# Mutations in an antibody Fv against the ribonuclease 3 DRBM domain

The target was the DRBM domain of ribonuclease 3 from *Syntrophobacter fumaroxidans*.

Target sequence: DYKTQLQELTQARYKLTPVYVLDREEGPDHDKTFHMNVVLEGQVLAGGSGKSKKDAQQAAAEKALQIIAA

Starting Fv, numbered sequentially along each chain: VH: QVQLVQSGAEVKKPGASVKVSCKASGYTFTSGPMHWVRQAPGQGLEWIGYILPILNITYYNQKFKNRVTMTRDTSTSTAYMELSRLRSEDTAVYYCAREYNVEGRLISYFDIWGQGTTLTVSS VL: DIQMTQSPSSLSASVGDRVTITCKASQSLSKRGDNLLNWYQQKPGKAPKLLIYAASSLQSGVPSRFSGSGSGTDFTLTISPVQAEDFATYYCQQDRQLPTTFGAGTKLELK

Structure prediction before any mutation:
């Protein structure tokens, strides 16, 4: 679970907790794509997309982990 | 050899500002947080805040939030702390300190400290 | 904020003595099986130096005459036997949450 991994890493390294913010929705009502940003202390770390807000959050978390790992 | 070298002593009047530098060498500057801690004469240690050089994210002790600004220049591996609207109570030695974090654990500590920068605020 | 109460504020000792310094936190420093408490030594005019991390883990290069113990809210630094170079001020630090906070210090003086 990338959201859990990111939270654990940012809390361990920085004592900060990421927040997920909806950036936008696109597509028809029955086939929407959600775009979410993961934010740490007011700074966007990464964005992700998916067919649900949960999926978009997981995608954003995965990208954030790649950016801040090592 | 890992070291943090700080700028020299400062004498300021109340109401002025000061900017202290901390140049890192011997390790990857962007690998973890840089903290600032001060110590008034004859007193203990007081944490001011930190900066994450890789992300340019700052977190300040609430006591200083409206008067402190931490910045960095990754090209010179240098962190900066600026304290404004100085008061006599800000007279202290100001240290930068590198955080070491034990991988996979919640454990961290300040393993390398700068030599300190003495600030005197007097009229 | 977590307050750190350190005692005594000062003590005198002779080379060869066993000394004990205590540090009490206003709330538990335990998280995920670790006690997030560090000990530093500071000599006059010098920056602090890490001695003990995670309550009881000895930092590399620190002599084994230094030891740390305790859990939760109550912690102890022990120096046995005291050597001439150990006369200094000692600080505990909680790293459980921000703002990280320090005890007021304990000055160890030559008797």
């Amino acid at each position: 679970d990338y959201k859990t991994q990111l939270q654990e890493l940012t809390q361990a390294r920085y004592k900060l907790t990421p927040v997920y913010v909806l950036d936008r929705e696109e597509g028809p009502d029955h086939d929407k794509t959600f775009h979410m940003n993961v934010v740490l202390e007011g700074q966007v770390l990464a964005g992700g997309s998916g067919k649900s807000k949960k999926d978009a959050q997981q995608a954003a978390a995965e990208k954030a982990l790649q950016i801040i790992a090592a | 050899q890992v070291q943090l070298v700080q700028s020299g002593a400062e004498v300021k009047k109340p109401g002025a500002s000061v900017k202290v530098s901390c140049k890192a060498s011997g390790y990857t500057f962007t690998s973890g947080p840089m903290h600032w801690v001060r110590q008034a004469p004859g007193q203990g240690l007081e944490w001011i805040g930190y900066i994450l050089p890789i992300l340019n994210i700052t977190y300040y002790n609430q006591k200083f939030k409206n008067r402190v600004t931490m910045t960095r220049d990754t090209s010179t591996s240098t962190a900066y702390m600026e304290l404004s609207r100085l008061r006599s109570e800000d007279t202290a030695v100001y240290y930068c300190a590198r955080e070491y974090n034990v991988e996979g654990r919640l454990i961290s500590y300040f393993d390398i400290w700068g030599q300190g920068t003495t600030l005197t605020v007097s009229s | 904020d977590i307050q750190m109460t350190q005692s005594p504020s000062s003590l005198s000792a002779s080379v060869g003595d066993r000394v004990t310094i205590t540090c009490k936190a206003s709330q538990s420093l335990s998280k995920r099986g670790d006690n997030l408490l560090n000990w530093y030594q500071q000599k006059p005019g010098k920056a602090p130096k890490l001695l003990i991390y995670a309550a009881s883990s000895l930092q590399s290069g620190v002599p084994s005459r230094f030891s740390g113990s305790g859990s939760g809210t109550d912690f102890t630094l022990t120096i046995s036997p005291v050597q001439a170079e150990d006369f200094a001020t000692y600080y505990c630090q909680q790293d459980r949450q921000l703002p990280t906070t320090f005890g007021a210090g304990t000055k160890l003086e030559l008797k």

All structures were computer models, and the effects on binding were predicted from them rather than measured.

## Heavy-chain p.Pro33Lys + p.Tyr59Phe + light-chain p.Leu98Gln

These three mutations together lowered predicted affinity, and the starting design remained the running best. Originally, heavy-chain Pro33 lay against target Tyr14, heavy-chain Tyr59 against target Leu16 and Glu41, and light-chain Leu98 against target Lys15. The mutant could not be placed reliably on the target, and no single mutation could be blamed.

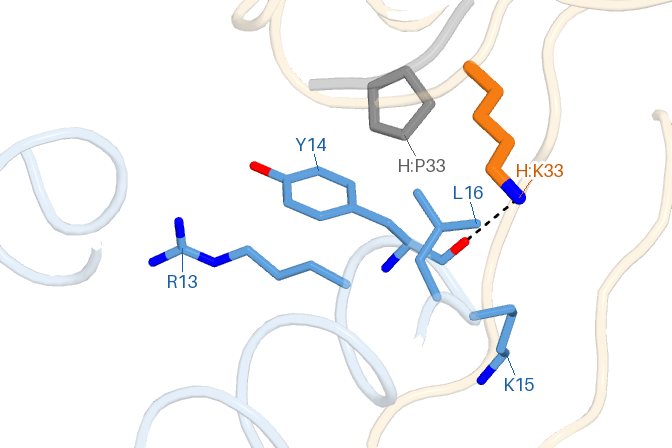
Heavy-chain p.Pro33Lys, with the old side chain in gray, the new one in orange, and target Arg13, Tyr14, Lys15 and Leu16 in blue. Dashes in these pictures mark polar contacts in a single prediction; some don't hold up in repeat predictions, and the text doesn't count them.

## Light-chain p.Leu98Phe

With light-chain p.Leu98Phe alone, the Fv was expected to be a much weaker binder. Leucine had rested against target Lys15, whereas phenylalanine yielded no trustworthy model of the complex. A rigid ring may have fitted poorly beside the lysine.

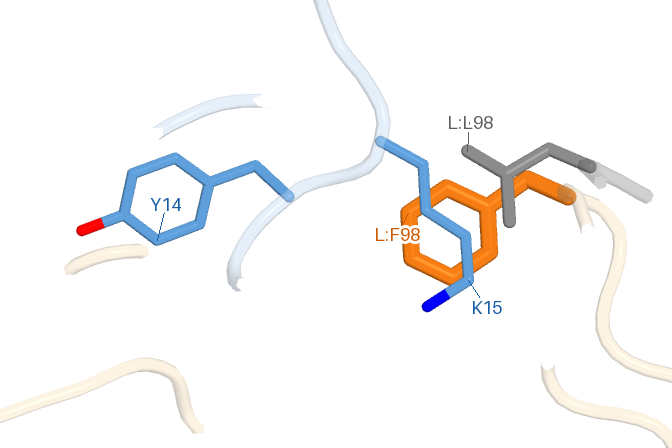
Light-chain p.Leu98Phe with target Tyr14 and Lys15.

## Heavy-chain p.Leu106Phe

Predicted affinity was much higher with heavy-chain p.Leu106Phe, and this mutant became the running best. At this CDR-H3 position, leucine had contacted target Ala12, while phenylalanine also reached Gln11. The broad ring probably covered more of the helix surface around the small alanine. Elsewhere, light-chain Asp95 gained packing against target Lys15.

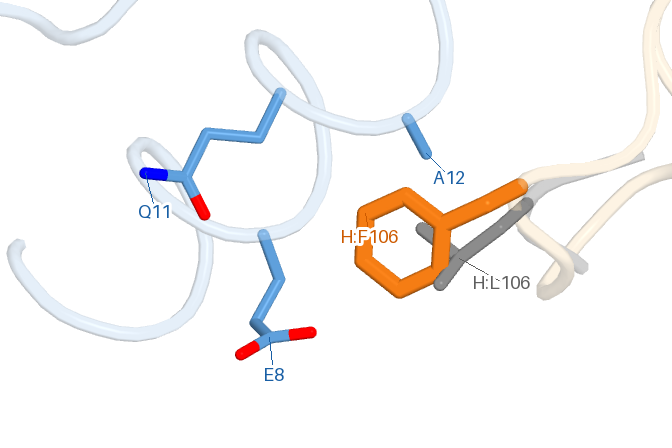
Heavy-chain p.Leu106Phe with target Glu8, Gln11 and Ala12.

## Heavy-chain p.Tyr50Arg + p.Leu55Arg + light-chain p.Leu98Phe

This combination was expected to hurt binding severely. Heavy-chain Tyr50 had lain against target Tyr14 and hydrogen-bonded to its backbone, and heavy-chain Leu55 had met target Leu45 and Ile68. No dependable complex emerged. Arginine plausibly suited those nonpolar partners poorly, but the light-chain mutation beside target Lys15 had already been very unfavorable alone.

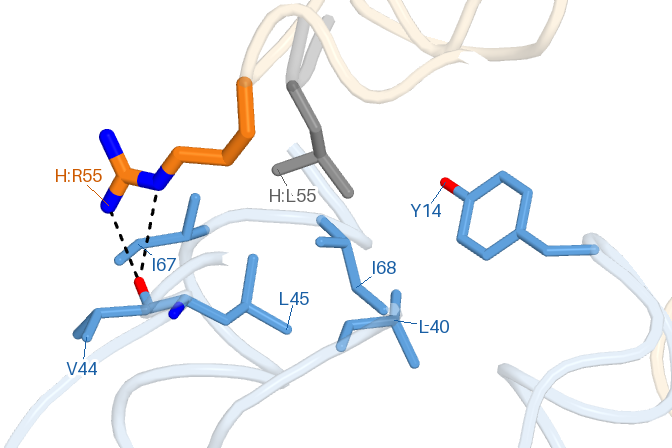
Heavy-chain p.Leu55Arg with target Tyr14, Leu40, Leu45, Ile67 and Ile68.

## Heavy-chain p.Leu52Met + p.Leu55Ala + p.Ser108Asp

The triple mutant had lower predicted affinity than the running best. Heavy-chain Met52 preserved the contact with target Tyr14, but heavy-chain Ala55 lost target Ile68 and only grazed Leu45. Heavy-chain Asp108 formed a salt bridge with target Lys15, which serine had scarcely reached. Lost hydrophobic packing may have outweighed that bridge, although other contacts also shifted and the mutations were not separated.

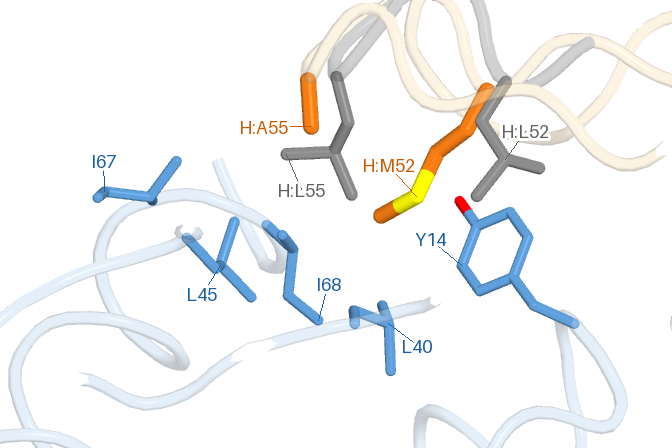
Heavy-chain p.Leu52Met + p.Leu55Ala with target Tyr14, Leu40, Leu45, Ile67 and Ile68.

## Heavy-chain p.Thr58Asn

Heavy-chain p.Thr58Asn left predicted affinity essentially unchanged and was not retained. Threonine and asparagine each only brushed target Glu41, consistent with a peripheral role for this CDR-H2 position.

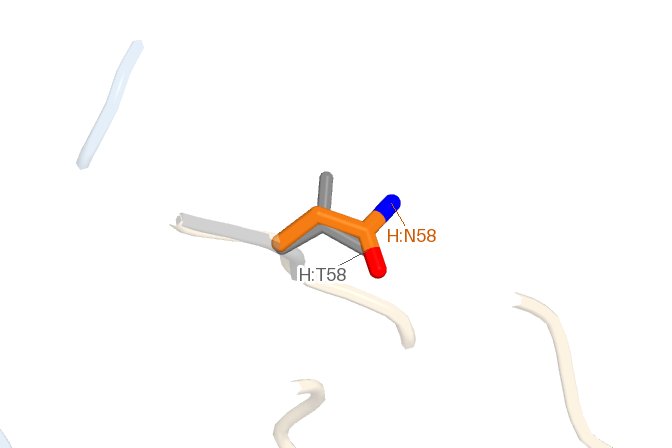
Heavy-chain p.Thr58Asn, with no target residue near enough to be drawn.

## Heavy-chain p.Ser108Lys

A far weaker binder was expected from heavy-chain p.Ser108Lys. The small CDR-H3 serine had lightly touched target Ala12 and Lys15, and the mutant had no reliable bound arrangement. A long, positive side chain may have crowded the site or repelled target Lys15.

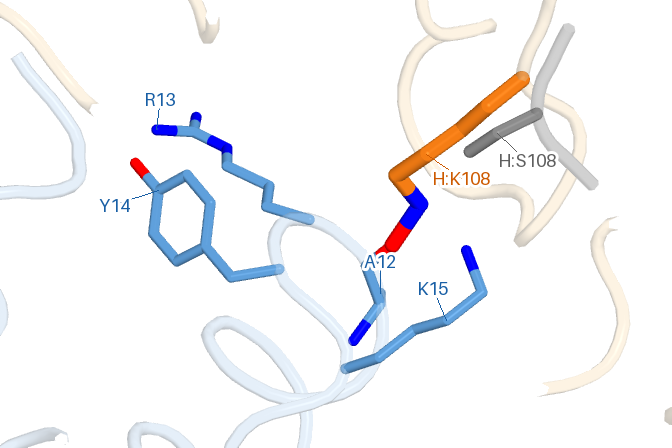
Heavy-chain p.Ser108Lys with target Ala12, Arg13, Tyr14 and Lys15.

## Heavy-chain p.Phe106Leu + p.Ser108Trp + light-chain p.Arg32Tyr

Together, these mutations gave a much lower predicted affinity. They removed the heavy-chain ring covering target Gln11 and Ala12, introduced a bulky tryptophan near target Lys15, and replaced the light-chain arginine that had paired with target Glu8. Any of these could have contributed, and the modelled complex was too uncertain to interpret.

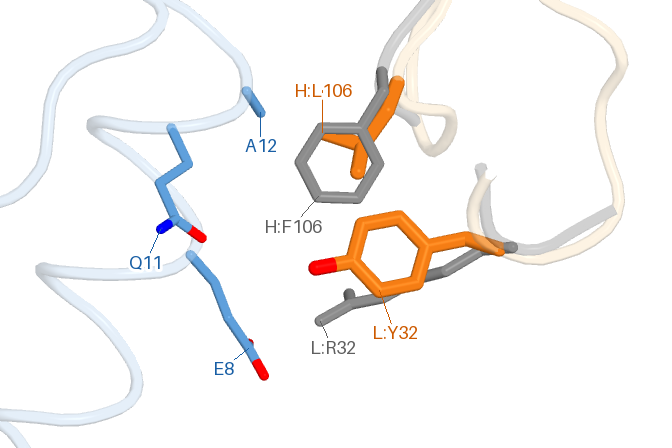
Heavy-chain p.Phe106Leu + light-chain p.Arg32Tyr with target Glu8, Gln11 and Ala12.

## Light-chain p.Leu98Ile

Light-chain p.Leu98Ile was expected to hurt binding. Both isomers packed against target Lys15, so the contacts did not explain the difference. Branching closer to the backbone may have suited this CDR-L3 site less well.

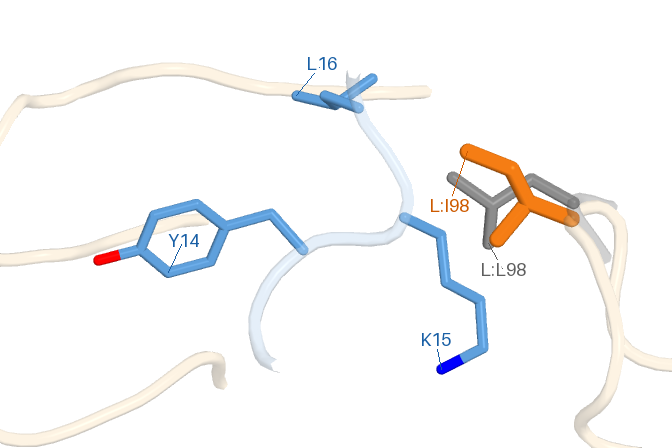
Light-chain p.Leu98Ile with target Tyr14, Lys15 and Leu16.

## Light-chain p.Leu98Tyr

With light-chain p.Leu98Tyr, predicted affinity was lower. Tyrosine maintained leucine's contact with target Lys15, but light-chain Asp95 no longer packed against that lysine. As with phenylalanine, a ring appeared less suitable than leucine, although this mutant still gave an interpretable complex.

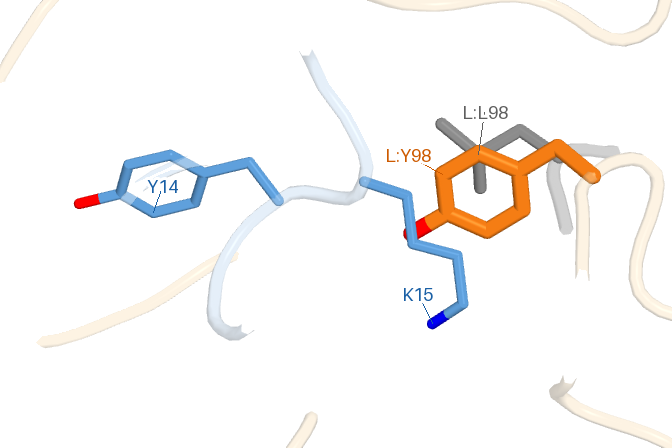
Light-chain p.Leu98Tyr with target Tyr14 and Lys15.

## Heavy-chain p.Tyr50Gln

Heavy-chain p.Tyr50Gln was expected neither to help nor to hurt, and the running best kept its tyrosine. Glutamine preserved the hydrogen bond to the backbone of target Tyr14 but lost the packing against that residue, while heavy-chain Glu99 gained a salt bridge with target Lys15. The ring may have been dispensable, or the new bridge may have compensated.

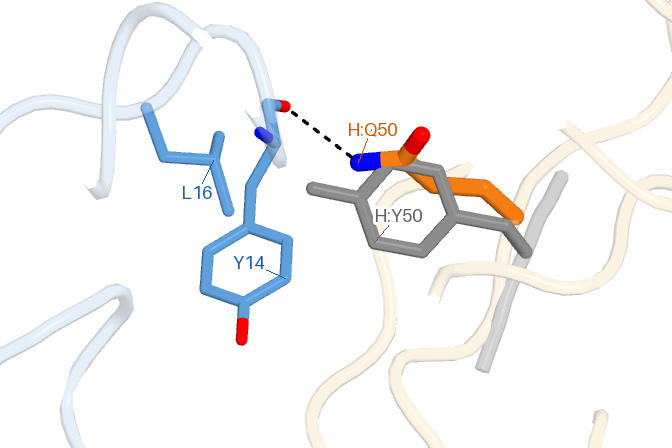
Heavy-chain p.Tyr50Gln with target Tyr14 and Leu16.

## Heavy-chain p.Leu55Phe

The heavy-chain p.Leu55Phe mutant was expected to be a stronger binder and became the running best. Phenylalanine kept leucine's contacts with target Leu45 and Ile68 and added Ile67, which heavy-chain Ile54 now also reached. The larger nonpolar side chain probably covered this hydrophobic patch between strand and helix more fully.

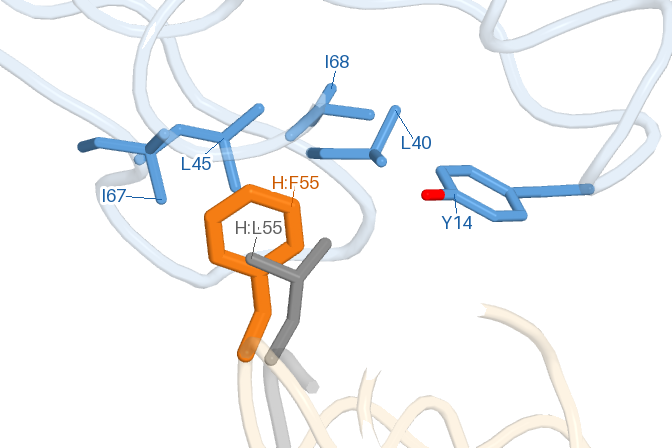
Heavy-chain p.Leu55Phe with target Tyr14, Leu40, Leu45, Ile67 and Ile68.

## Heavy-chain p.Tyr50Asn + p.Phe106Leu + light-chain p.Asp95Glu

Predicted affinity was far lower for this combination. Heavy-chain Tyr50 had bonded to the backbone of target Tyr14, heavy-chain Phe106 had covered target Gln11 and Ala12, and light-chain Asp95 had formed a salt bridge with target Lys15. The mutant's placement was uncertain. Reversing the favorable mutation at heavy-chain position 106 probably contributed, but its share was unknown.

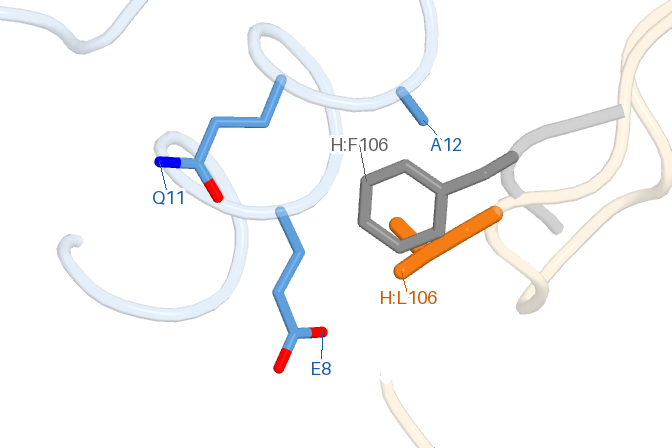
Heavy-chain p.Phe106Leu with target Glu8, Gln11 and Ala12.

## Heavy-chain p.Ile54Arg

Heavy-chain p.Ile54Arg was expected to give a weaker binder. Isoleucine had nestled against target Ile67 and Ile68, whereas arginine hydrogen-bonded to the backbone of target Ile67, Ile68 and Ala70. Such bonds compete with water and perhaps did not repay the lost hydrophobic contact.

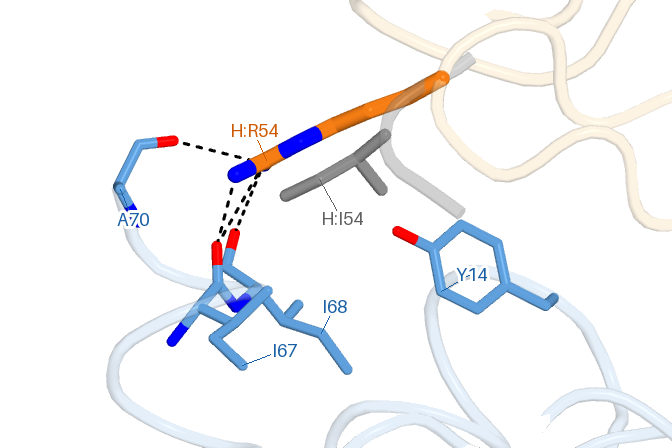
Heavy-chain p.Ile54Arg with target Tyr14, Ile67, Ile68 and Ala70.

## Heavy-chain p.Ser31Thr + p.Ile57Val + light-chain p.Arg32Lys

Jointly, these mutations were expected to help, and all three entered the running best. Heavy-chain Thr31, like serine, only skimmed target Arg13. Heavy-chain Val57 kept contact with target Glu41 and Gln43 but lost Leu40, and light-chain Lys32 gave up arginine's salt bridge with target Glu8 without finding a stable partner. These contacts did not explain the gain, and no mutation could be credited individually.

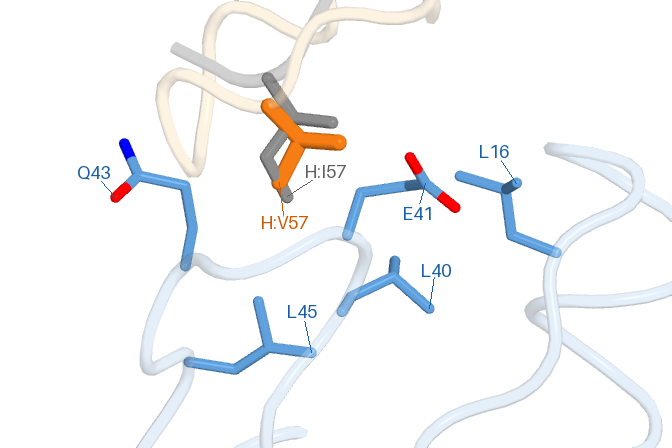
Heavy-chain p.Ile57Val with target Leu16, Leu40, Glu41, Gln43 and Leu45.

## Heavy-chain p.Glu103Lys + light-chain p.Asp95Trp + p.Leu98Gln

This mutant was expected to be a much weaker binder. Salt bridges disappeared between heavy-chain position 103 and target Arg13 and between light-chain position 95 and target Lys15, although light-chain Gln98 still met that lysine. The Fv shifted, and target Tyr14 exchanged its contact with heavy-chain Pro33 and hydrogen bond with heavy-chain Tyr50 for packing against heavy-chain Ile54 and Phe55. The acidic residues may have helped hold the original orientation.

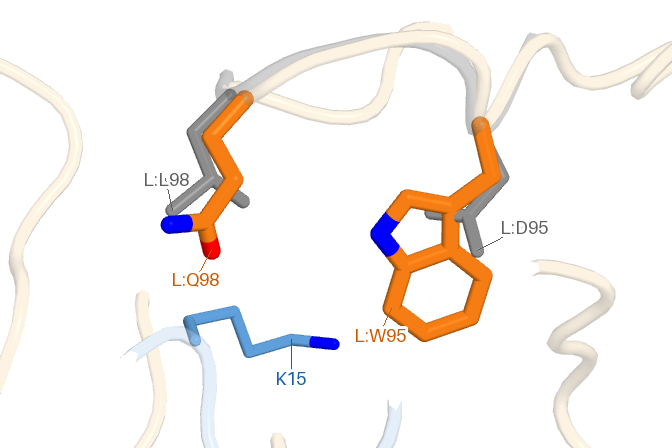
Light-chain p.Asp95Trp + p.Leu98Gln with target Lys15, the previous binder superimposed on the new pose.

## Heavy-chain p.Thr31Asp

Predicted affinity stayed about level with heavy-chain p.Thr31Asp, which was not carried forward. Despite its complementary charge, aspartate made only the same glancing contact with target Arg13 as threonine. Heavy-chain Glu103 lost its salt bridge to that arginine, while light-chain Asp95 gained packing against target Lys15.

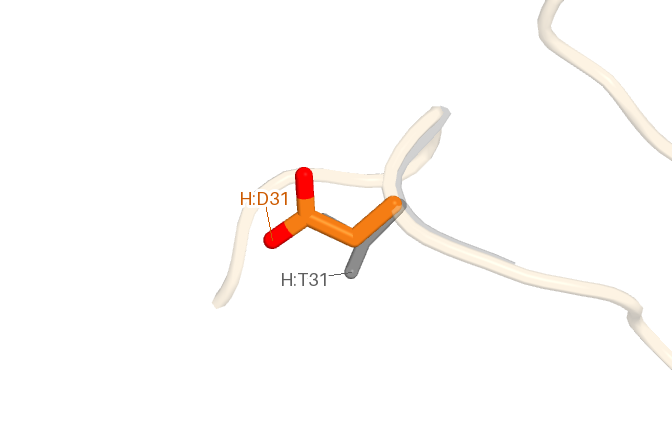
Heavy-chain p.Thr31Asp, with no target residue close enough to appear.

## Heavy-chain p.Tyr50Phe

Heavy-chain p.Tyr50Phe lowered predicted affinity. Without the hydroxyl, the residue lost both its hydrogen bond and its packing with target Tyr14, settling against target Leu16 instead. Heavy-chain Glu103 and light-chain Asp95 changed contacts as in the preceding, neutral mutant. Since glutamine had kept the hydrogen bond and been tolerated, losing that bond seemed the likeliest cause.

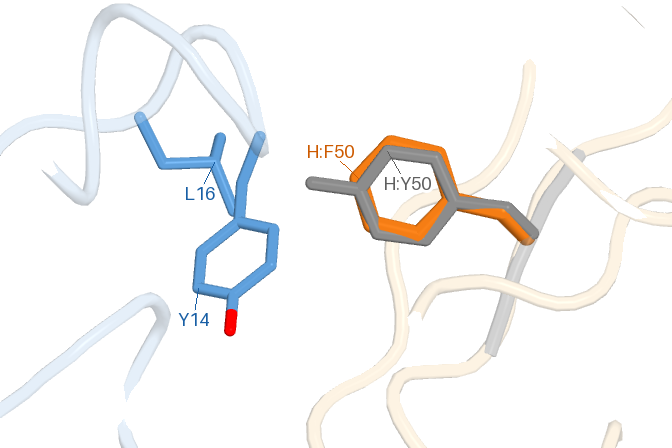
Heavy-chain p.Tyr50Phe with target Tyr14 and Leu16.

## Heavy-chain p.Ser31Thr + p.Leu55Phe + p.Ile57Val + p.Leu106Phe + light-chain p.Arg32Lys

The best design overall carried these five mutations. Its predicted affinity was much higher than that of the starting Fv, and its interface was modelled with confidence.

Final sequence: VH: QVQLVQSGAEVKKPGASVKVSCKASGYTFTTGPMHWVRQAPGQGLEWIGYILPIFNVTYYNQKFKNRVTMTRDTSTSTAYMELSRLRSEDTAVYYCAREYNVEGRFISYFDIWGQGTTLTVSS VL: DIQMTQSPSSLSASVGDRVTITCKASQSLSKKGDNLLNWYQQKPGKAPKLLIYAASSLQSGVPSRFSGSGSGTDFTLTISPVQAEDFATYYCQQDRQLPTTFGAGTKLELK

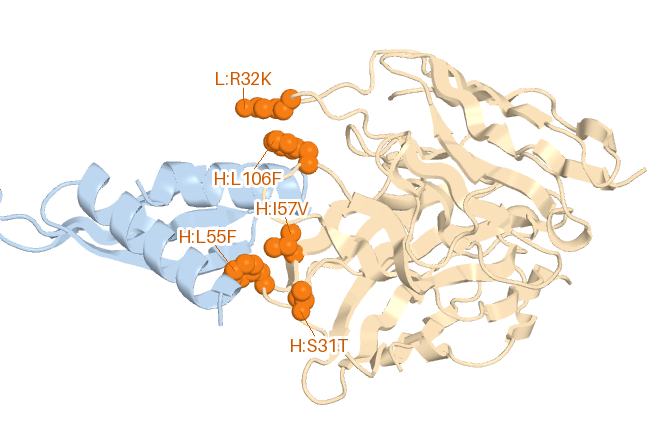
The whole final complex, with the target in pale blue, the binder in pale orange, and side chains differing from the start as orange spheres.

The predictions favored broad nonpolar coverage of two target surfaces: heavy-chain Phe106 over target Gln11 and Ala12, and heavy-chain Phe55, supported by Ile54, over target Leu45, Ile67 and Ile68. Target Tyr14 was held by heavy-chain Pro33, Tyr50 and Leu52, and position 50 appeared to need a side chain able to hydrogen-bond to the target backbone. Target Lys15 was best served by leucine at light-chain position 98, alongside the acidic light-chain Asp95. Heavy-chain Glu103 complemented target Arg13, although one mutant lost that bridge at no net predicted cost.

The predictions argued against rings or isoleucine at light-chain position 98, phenylalanine at heavy-chain position 50, and long, positive side chains at heavy-chain positions 54 and 108. More generally, they favored keeping hydrophobic packing over trading it for additional polar bonds.